Substitutions in a nanobody against an Acetobacteraceae toxin

The starting design is a nanobody that rests two of its loops, CDR1 and CDR2, against a largely helical surface of a toxin from Acetobacteraceae. All structures and binding effects here are computed rather than measured, and they may be mistaken.

Target sequence, possibly one domain of the toxin: MKQLVFSPAAKNDLLNIWDYGADNFGEDAADRYHDEIMDIMERVAAGVYQGRDASHIRAGYLKYNLRREVAFYRESDDRIEVIRILGGAMDHARHL

Starting binder: EVQLVESGGGLVQAGGSLRLSCVASGIDVVLSRMAWYRQPPGNERDWVATIKLRKLNYADSVKGRFTVSRDNAKNTLYLQMNSLEPEDTATYYCWDEDHPIWGQGTLVTVSS

Computed backbone of the complex, before any changes:
Amino acid sequence: MKQLVFSPAAKNDLLNIWDYGADNFGEDAADRYHDEIMDIMERVAAGVYQGRDASHIRAGYLKYNLRREVAFYRESDDRIEVIRILGGAMDHARHL
Amino acid sequence: EVQLVESGGGLVQAGGSLRLSCVASGIDVVLSRMAWYRQPPGNERDWVATIKLRKLNYADSVKGRFTVSRDNAKNTLYLQMNSLEPEDTATYYCWDEDHPIWGQGTLVTVSS
């Protein structure tokens, strides 16, 4: 199982996602979605879920689609590093 | 390997302020359920505050005087302590509730 690591920018993305959920659906819903995202990324780190190649956006990147966002990450021998978690409708190349 | 290093303690007069720091490694202070505890001399450790994501909870004895914050880039948890009272004298510890490891603590002494 690879170590799951989040960049400072990805941590801010997670906080903003929580804020949006809390503002629109309540704190319990925001907490549940946060836990869902973390579970998904842990499964990616365990090799249970596989991301898709995103090298056309940024060389060496992988992506995994979440409910409303896309997680962009890099994979090394010992870790999965989540770089950003961006809204699905965003111009991802501009924000990576 | 989880490691928590508290700092910023010292001697301060009643009414004064201090900011404590907890530098973490092996865990993420933003994503973990983090807490501050304090141990007054000769007493058990008491809960002070908890933070996870945006949710903050404080012990009644410190509400309005203490504020928890984080620096995401430095993986550091802070405790801003204002309007300090002699009964705030204690060794202060940060704590990761998901990986129960104590740091060495930082001593705060509030003189009258």

Numbering runs sequentially along each chain, without an antibody scheme. In the binder's CDR1, D28 forms a salt bridge with target K11, V30 touches target L15, and L31 lies against target F6 and L14. In CDR2, L53 sits among target L15, W18 and H34. Binder R54 lies along target L15 and W18 and pairs with target D19, while binder K55 touches target W18 and pairs with target D31.

Each mutant is built on the best design so far, the incumbent, and compared with it. Substitutions are always in the binder.

Mutant 1. Does V30R/L53E weaken or strengthen binding to the target? Result: it is predicted to weaken binding. Both original side chains touch target L15, and replacing them with charged ones plausibly spoils a hydrophobic contact. The mutant has no reliable pose in which to check this.

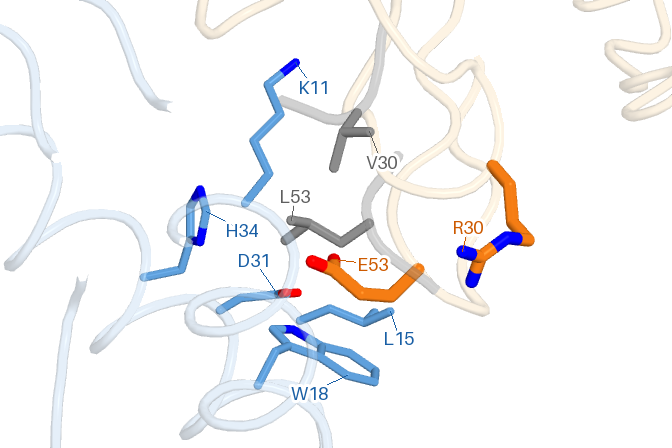
V30R/L53E near target L15, W18 and H34, with old side chains gray, new ones orange and target residues blue. Throughout, dashed lines are the polar contacts of just the one model drawn; the discussion ignores those that don't recur across predictions.

Mutant 2. Is it true that L31W/L53M would leave binding unaffected? Result: no, predicted binding drops. Both positions stay hydrophobic, but tryptophan may be too bulky for the place leucine holds against target F6 and L14. The binder cannot be placed with confidence, so the cause remains uncertain.

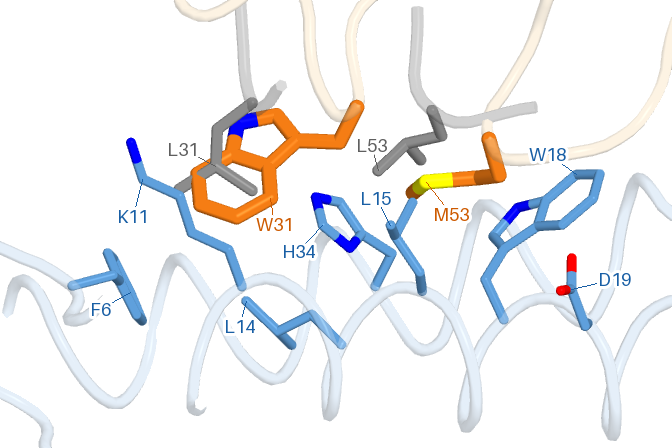
L31W/L53M near target F6, L14, L15 and W18.

Mutant 3. Does L31F/R54Y weaken the interaction? Result: yes, the modelled interaction weakens. No dependable pose emerges. Phenylalanine changes the shape offered to target F6 and L14, and tyrosine lacks the charge that pairs arginine with target D19. Either could account for the loss.

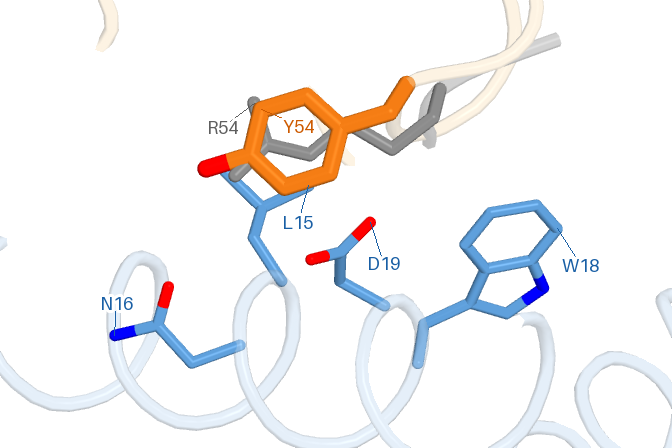
R54Y near target L15, W18 and D19.

Mutant 4. Does L31R/R54K strengthen or weaken binding? Result: it greatly weakens predicted binding. Lysine keeps the charge facing target D19 but has fewer hydrogen-bond donors than arginine, while R31 brings a charge to a hydrophobic site. With the pose unresolved, these are only possible explanations.

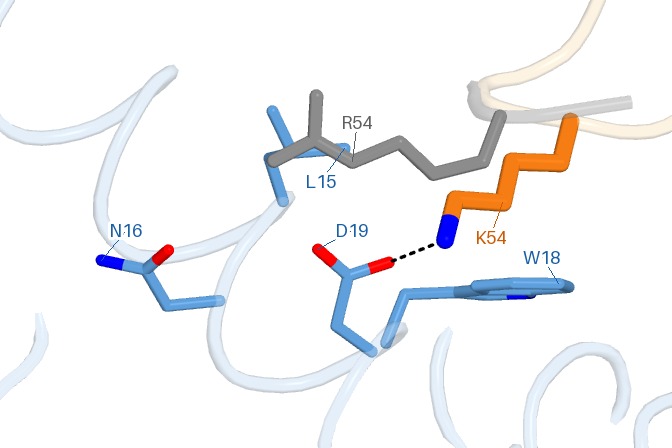
R54K near target N16, W18 and D19.

Mutant 5. Would L53M/K55R leave binding unchanged? Result: no, predicted binding rises, and this becomes the incumbent. M53 keeps leucine's contacts with target L15, W18 and H34. R55 still touches target W18, but trades lysine's bridge to target D31 for bridges to target D19, D23 and E27. Binder K52 now meets target W18, E27 and D31, although binder R54 loses some packing. Fuller pairing with this acidic patch probably helps, but neither substitution is tested alone. Since L53M also appears in mutant 2, L31W looks the likelier problem there.

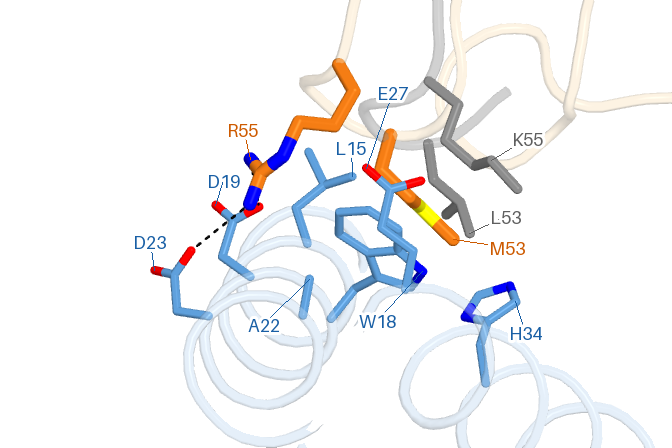
L53M/K55R near target L15, W18, D19, D23, E27 and H34.

Mutant 6. Does D28E/M53N weaken the interaction with the target? Result: yes, by a large margin in the prediction. Glutamate preserves the charge facing target K11, whereas short, polar asparagine seems a poor substitute for methionine against target L15 and W18. The pose is too uncertain to confirm this.

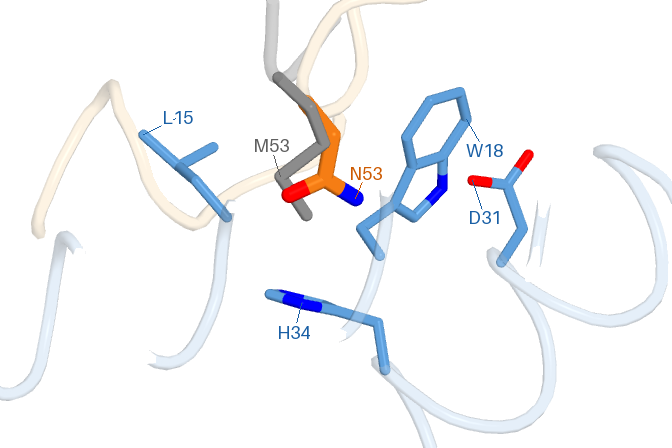
M53N near target L15, W18 and H34.

Mutant 7. Does R33E/K52N weaken or strengthen binding? Result: computed binding weakens. N52 makes a hydrogen bond to target D31, in place of lysine's bridges to target E27 and D31 and its packing on W18. R33 only grazes target D31, and E33 has no lasting contact. Both substitutions remove positive charge near an acidic surface, a plausible cost.

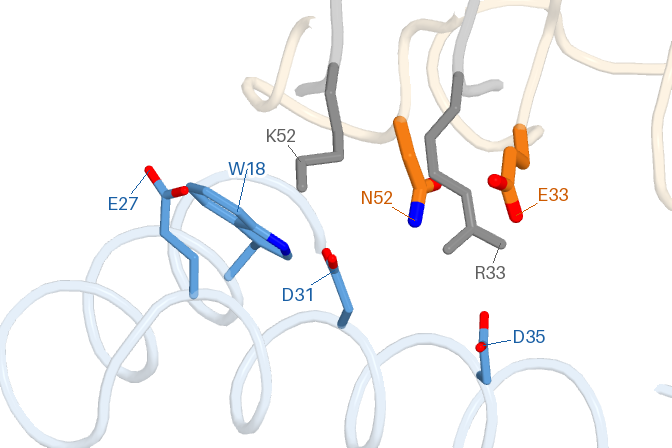
R33E/K52N near target W18, E27, D31 and D35.

Mutant 8. Is it true that D28Q/R33K would leave binding unaffected? Result: no, predicted binding falls sharply. Neutral Q28 reduces the salt bridge with target K11 to a hydrogen bond, and binder N72, in the framework, loses its own hydrogen bond to that lysine. K33 finds no stable partner. The looser hold on target K11 may explain part of the fall.

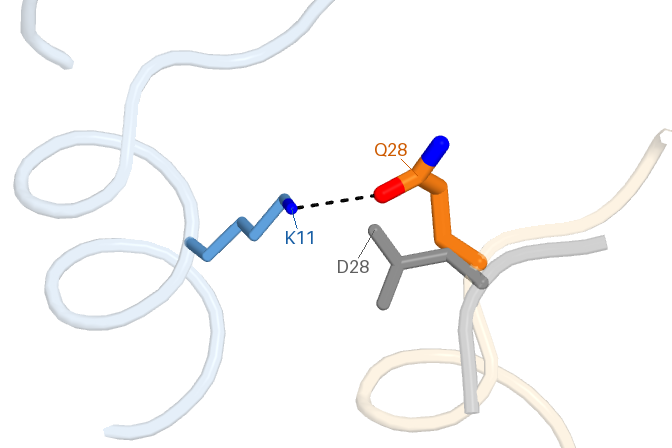
D28Q beside target K11.

Mutant 9. Does R33N/M53I weaken the interaction? Result: yes, it is expected to weaken. I53 keeps target W18 and H34 but loses L15, perhaps because its branched side chain is shorter than methionine. N33 holds no contact, and binder K52 leaves target W18 and E27 for D35.

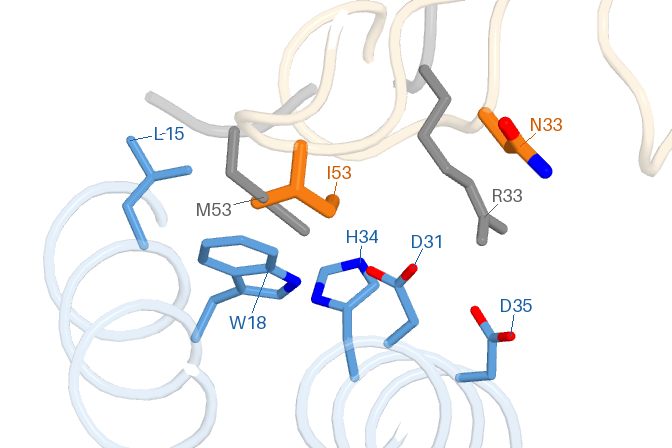
R33N/M53I near target L15, W18, H34 and D35.

Mutant 10. Does L31G/R33A strengthen or weaken binding? Result: it weakens predicted binding substantially, leaving no trustworthy pose. Glycine removes the side chain that covers target F6, K11 and L14 in the incumbent and may loosen CDR1. That seems more serious than losing the glancing contact of binder R33.

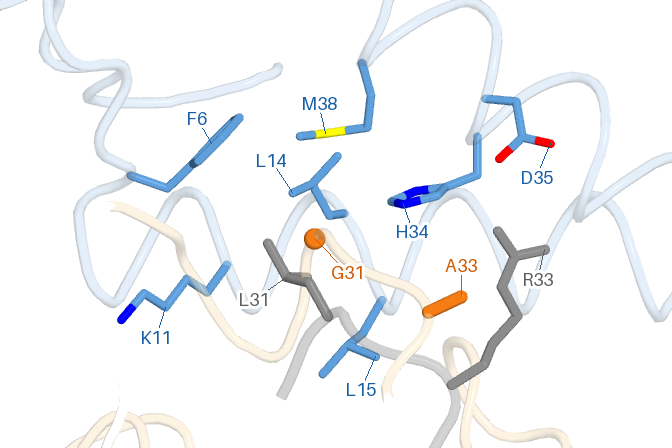
L31G/R33A near target F6, K11, L14 and D35.

Mutant 11. Would D28Y/R33F leave binding unchanged? Result: no, modelled binding drops. Y28 still lies against target K11 but cannot form a salt bridge, and F33 makes no steady contact. Bridges from binder K52 to target E27 and from binder R55 to target D19 also disappear, so the cost may be spread across both loops.

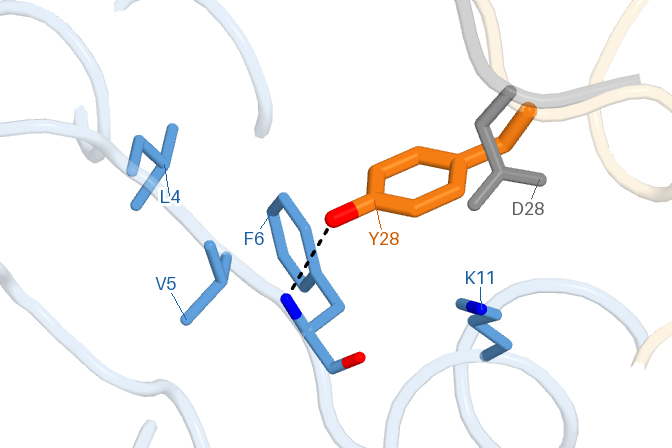
D28Y near target F6 and K11.

Mutant 12. Does L31Q/R54T weaken the interaction? Result: yes, severely in the prediction, and the binder's placement becomes uncertain. In the incumbent, R54 hydrogen-bonds to target N12 and N16, touches L15 and pairs with D19. Short, neutral threonine is unlikely to do all that, and Q31 puts a polar group at a hydrophobic site.

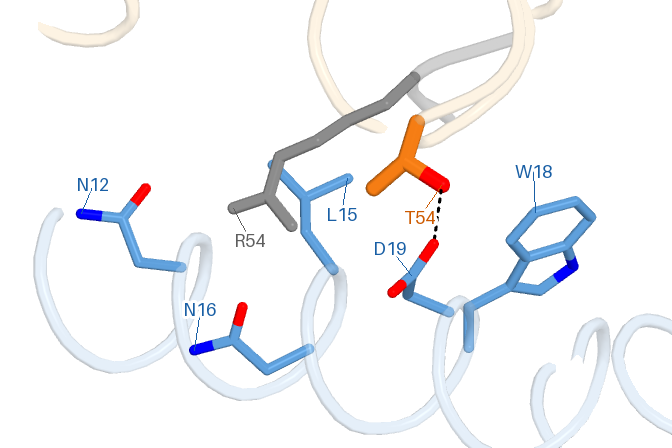
R54T near target N12, L15, N16 and D19.

Mutant 13. Does M53W/R54I weaken or strengthen binding? Result: predicted binding is far weaker. Isoleucine can replace none of arginine's polar bonds, and tryptophan may crowd the space among target L15, W18 and H34. There is no convincing pose to tell these effects apart.

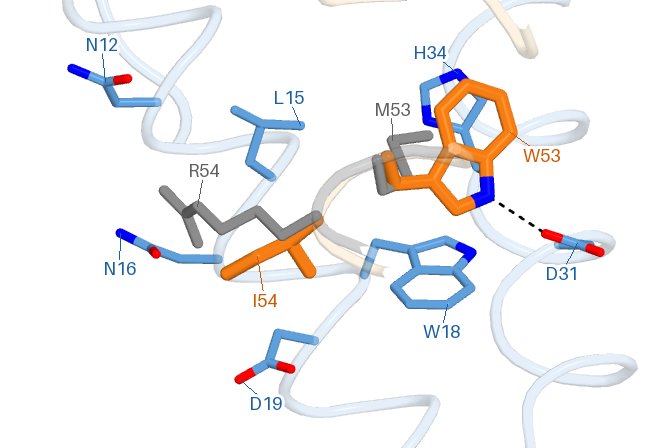
M53W/R54I near target L15, W18, D19 and H34.

Mutant 14. Is it true that D28I/L31V would leave binding unaffected? Result: no, computed binding drops. I28 touches target F6 and K11, while V31 gives up target F6 and gains L15 and H34. The added packing apparently fails to offset the lost bridges from position 28 to target K11 and from binder R55 to target D19.

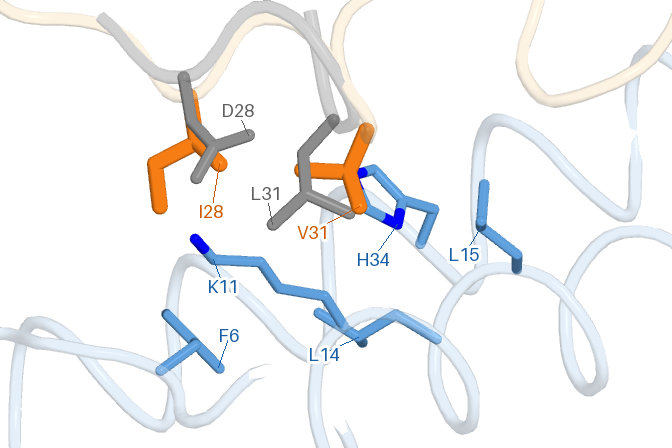
D28I/L31V near target F6, K11, L14, L15 and H34.

Mutant 15. Does E97D/D98N weaken the interaction? Result: no, the predicted interaction tightens, and this is the new incumbent. Neither CDR3 residue has a steady target contact beforehand, and afterward N98 only brushes target D35. Binder L31 gains a backbone hydrogen bond to target H34, while binder R55 loses its bridge to target D19. Removing a negative charge near an acidic surface may help, but the contacts offer little explanation.

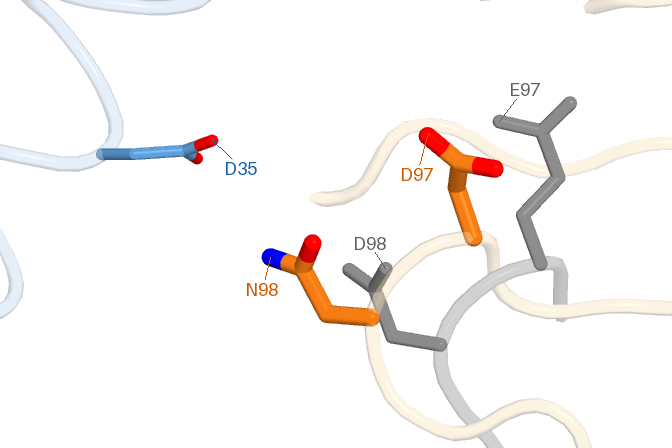
E97D/D98N near target D35.

Mutant 16. Does R33I/P100K strengthen or weaken binding? Result: it strengthens predicted binding and takes over as incumbent. In the previous incumbent, R33 touches target D31 and pairs with D35, and I33 keeps neither contact. Position 100, in CDR3, has no steady contact before or after. Binder L31 also loses target F6, K11 and its hydrogen bond to H34. The contacts do not explain this gain.

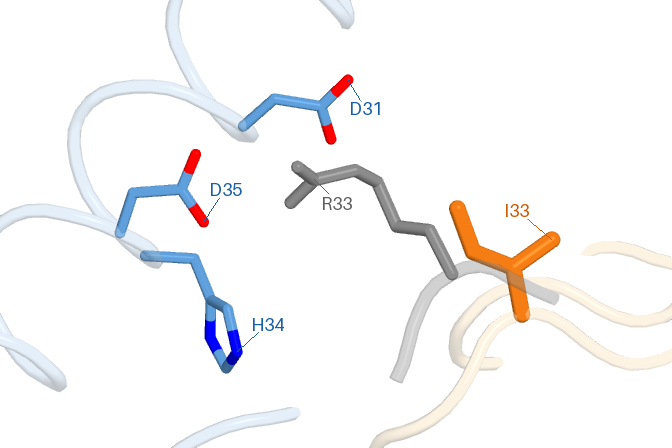
R33I near target D31, H34 and D35.

Mutant 17. Would D28E/V30L leave binding unchanged? Result: no, binding is expected to drop. E28 keeps the bridge to target K11, and L30 keeps valine's contacts with target K11 and L15. Yet the pose shifts, with binder L31 moving from target L14 to F6 and binder K52 losing target W18 and E27 while gaining D35. The longer side chains may push the loops out of register.

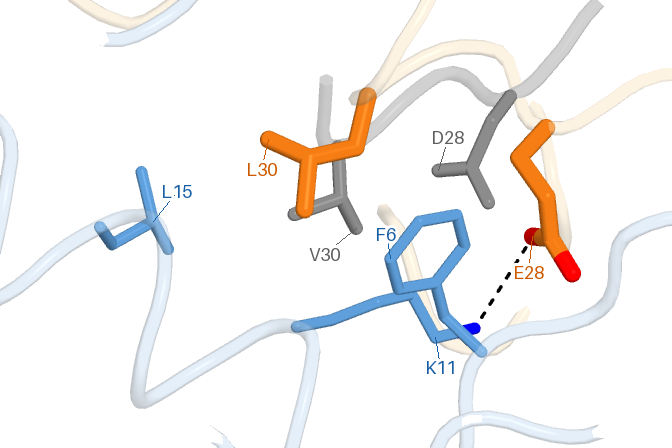
D28E/V30L near target F6, K11 and L15.

Mutant 18. Does D28G/R55F weaken the interaction? Result: yes, the modelled interaction is much weaker. F55 retains target W18 but gives up the bridges to target D23 and E27. G28 loses target K11 and bonds backbone to backbone with target L4. The binder slides, losing the contacts of V30 with target L15 and of L31 with target L14. Removing charged anchors from both loops probably allows this drift.

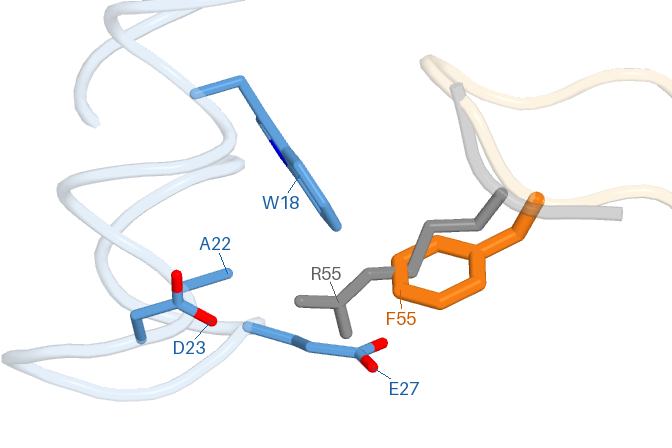
R55F near target W18, D23 and E27.

The best design overall is mutant 16, which carries R33I/L53M/K55R/E97D/D98N/P100K. It is predicted to bind far better than the start, with moderate confidence in its modelled interface.

Final binder: EVQLVESGGGLVQAGGSLRLSCVASGIDVVLSIMAWYRQPPGNERDWVATIKMRRLNYADSVKGRFTVSRDNAKNTLYLQMNSLEPEDTATYYCWDDNHKIWGQGTLVTVSS

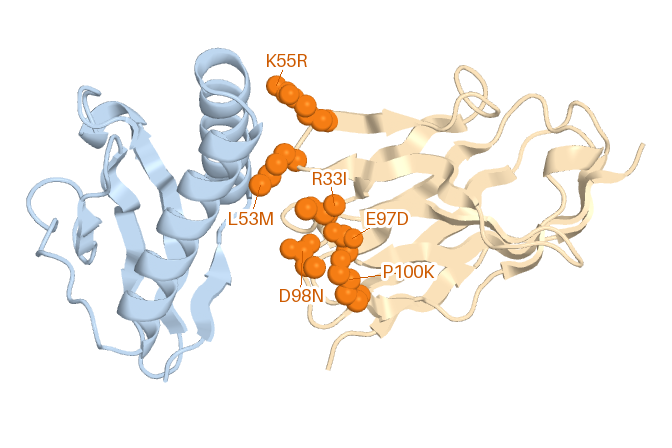
The final complex, with the target pale blue, the binder pale orange and the side chains that differ from the start as orange spheres.

Against this target, the predictions favor a hydrophobic center flanked by complementary charges. The center uses binder V30 on target K11 and L15, L31 on target L14, and the flexible M53 among target L15, W18 and H34. On one side, the short acid D28 pairs with target K11, supported by binder N72. On the other, CDR2 supplies long, basic side chains: K52 for target E27 and D31, R54 for target D19, N12 and N16, and R55 for target D23 and E27. Binder K52 and R55 also lie against target W18. The favored residues at binder positions 33, 97, 98 and 100 have no clear interface role.

The predictions argue against polar, charged or bulky aromatic replacements in the center, lengthening D28 and V30 together, and neutralizing the charged anchors, even in exchange for more packing. Because every mutant changes two positions, these preferences are inferences from pairs of substitutions.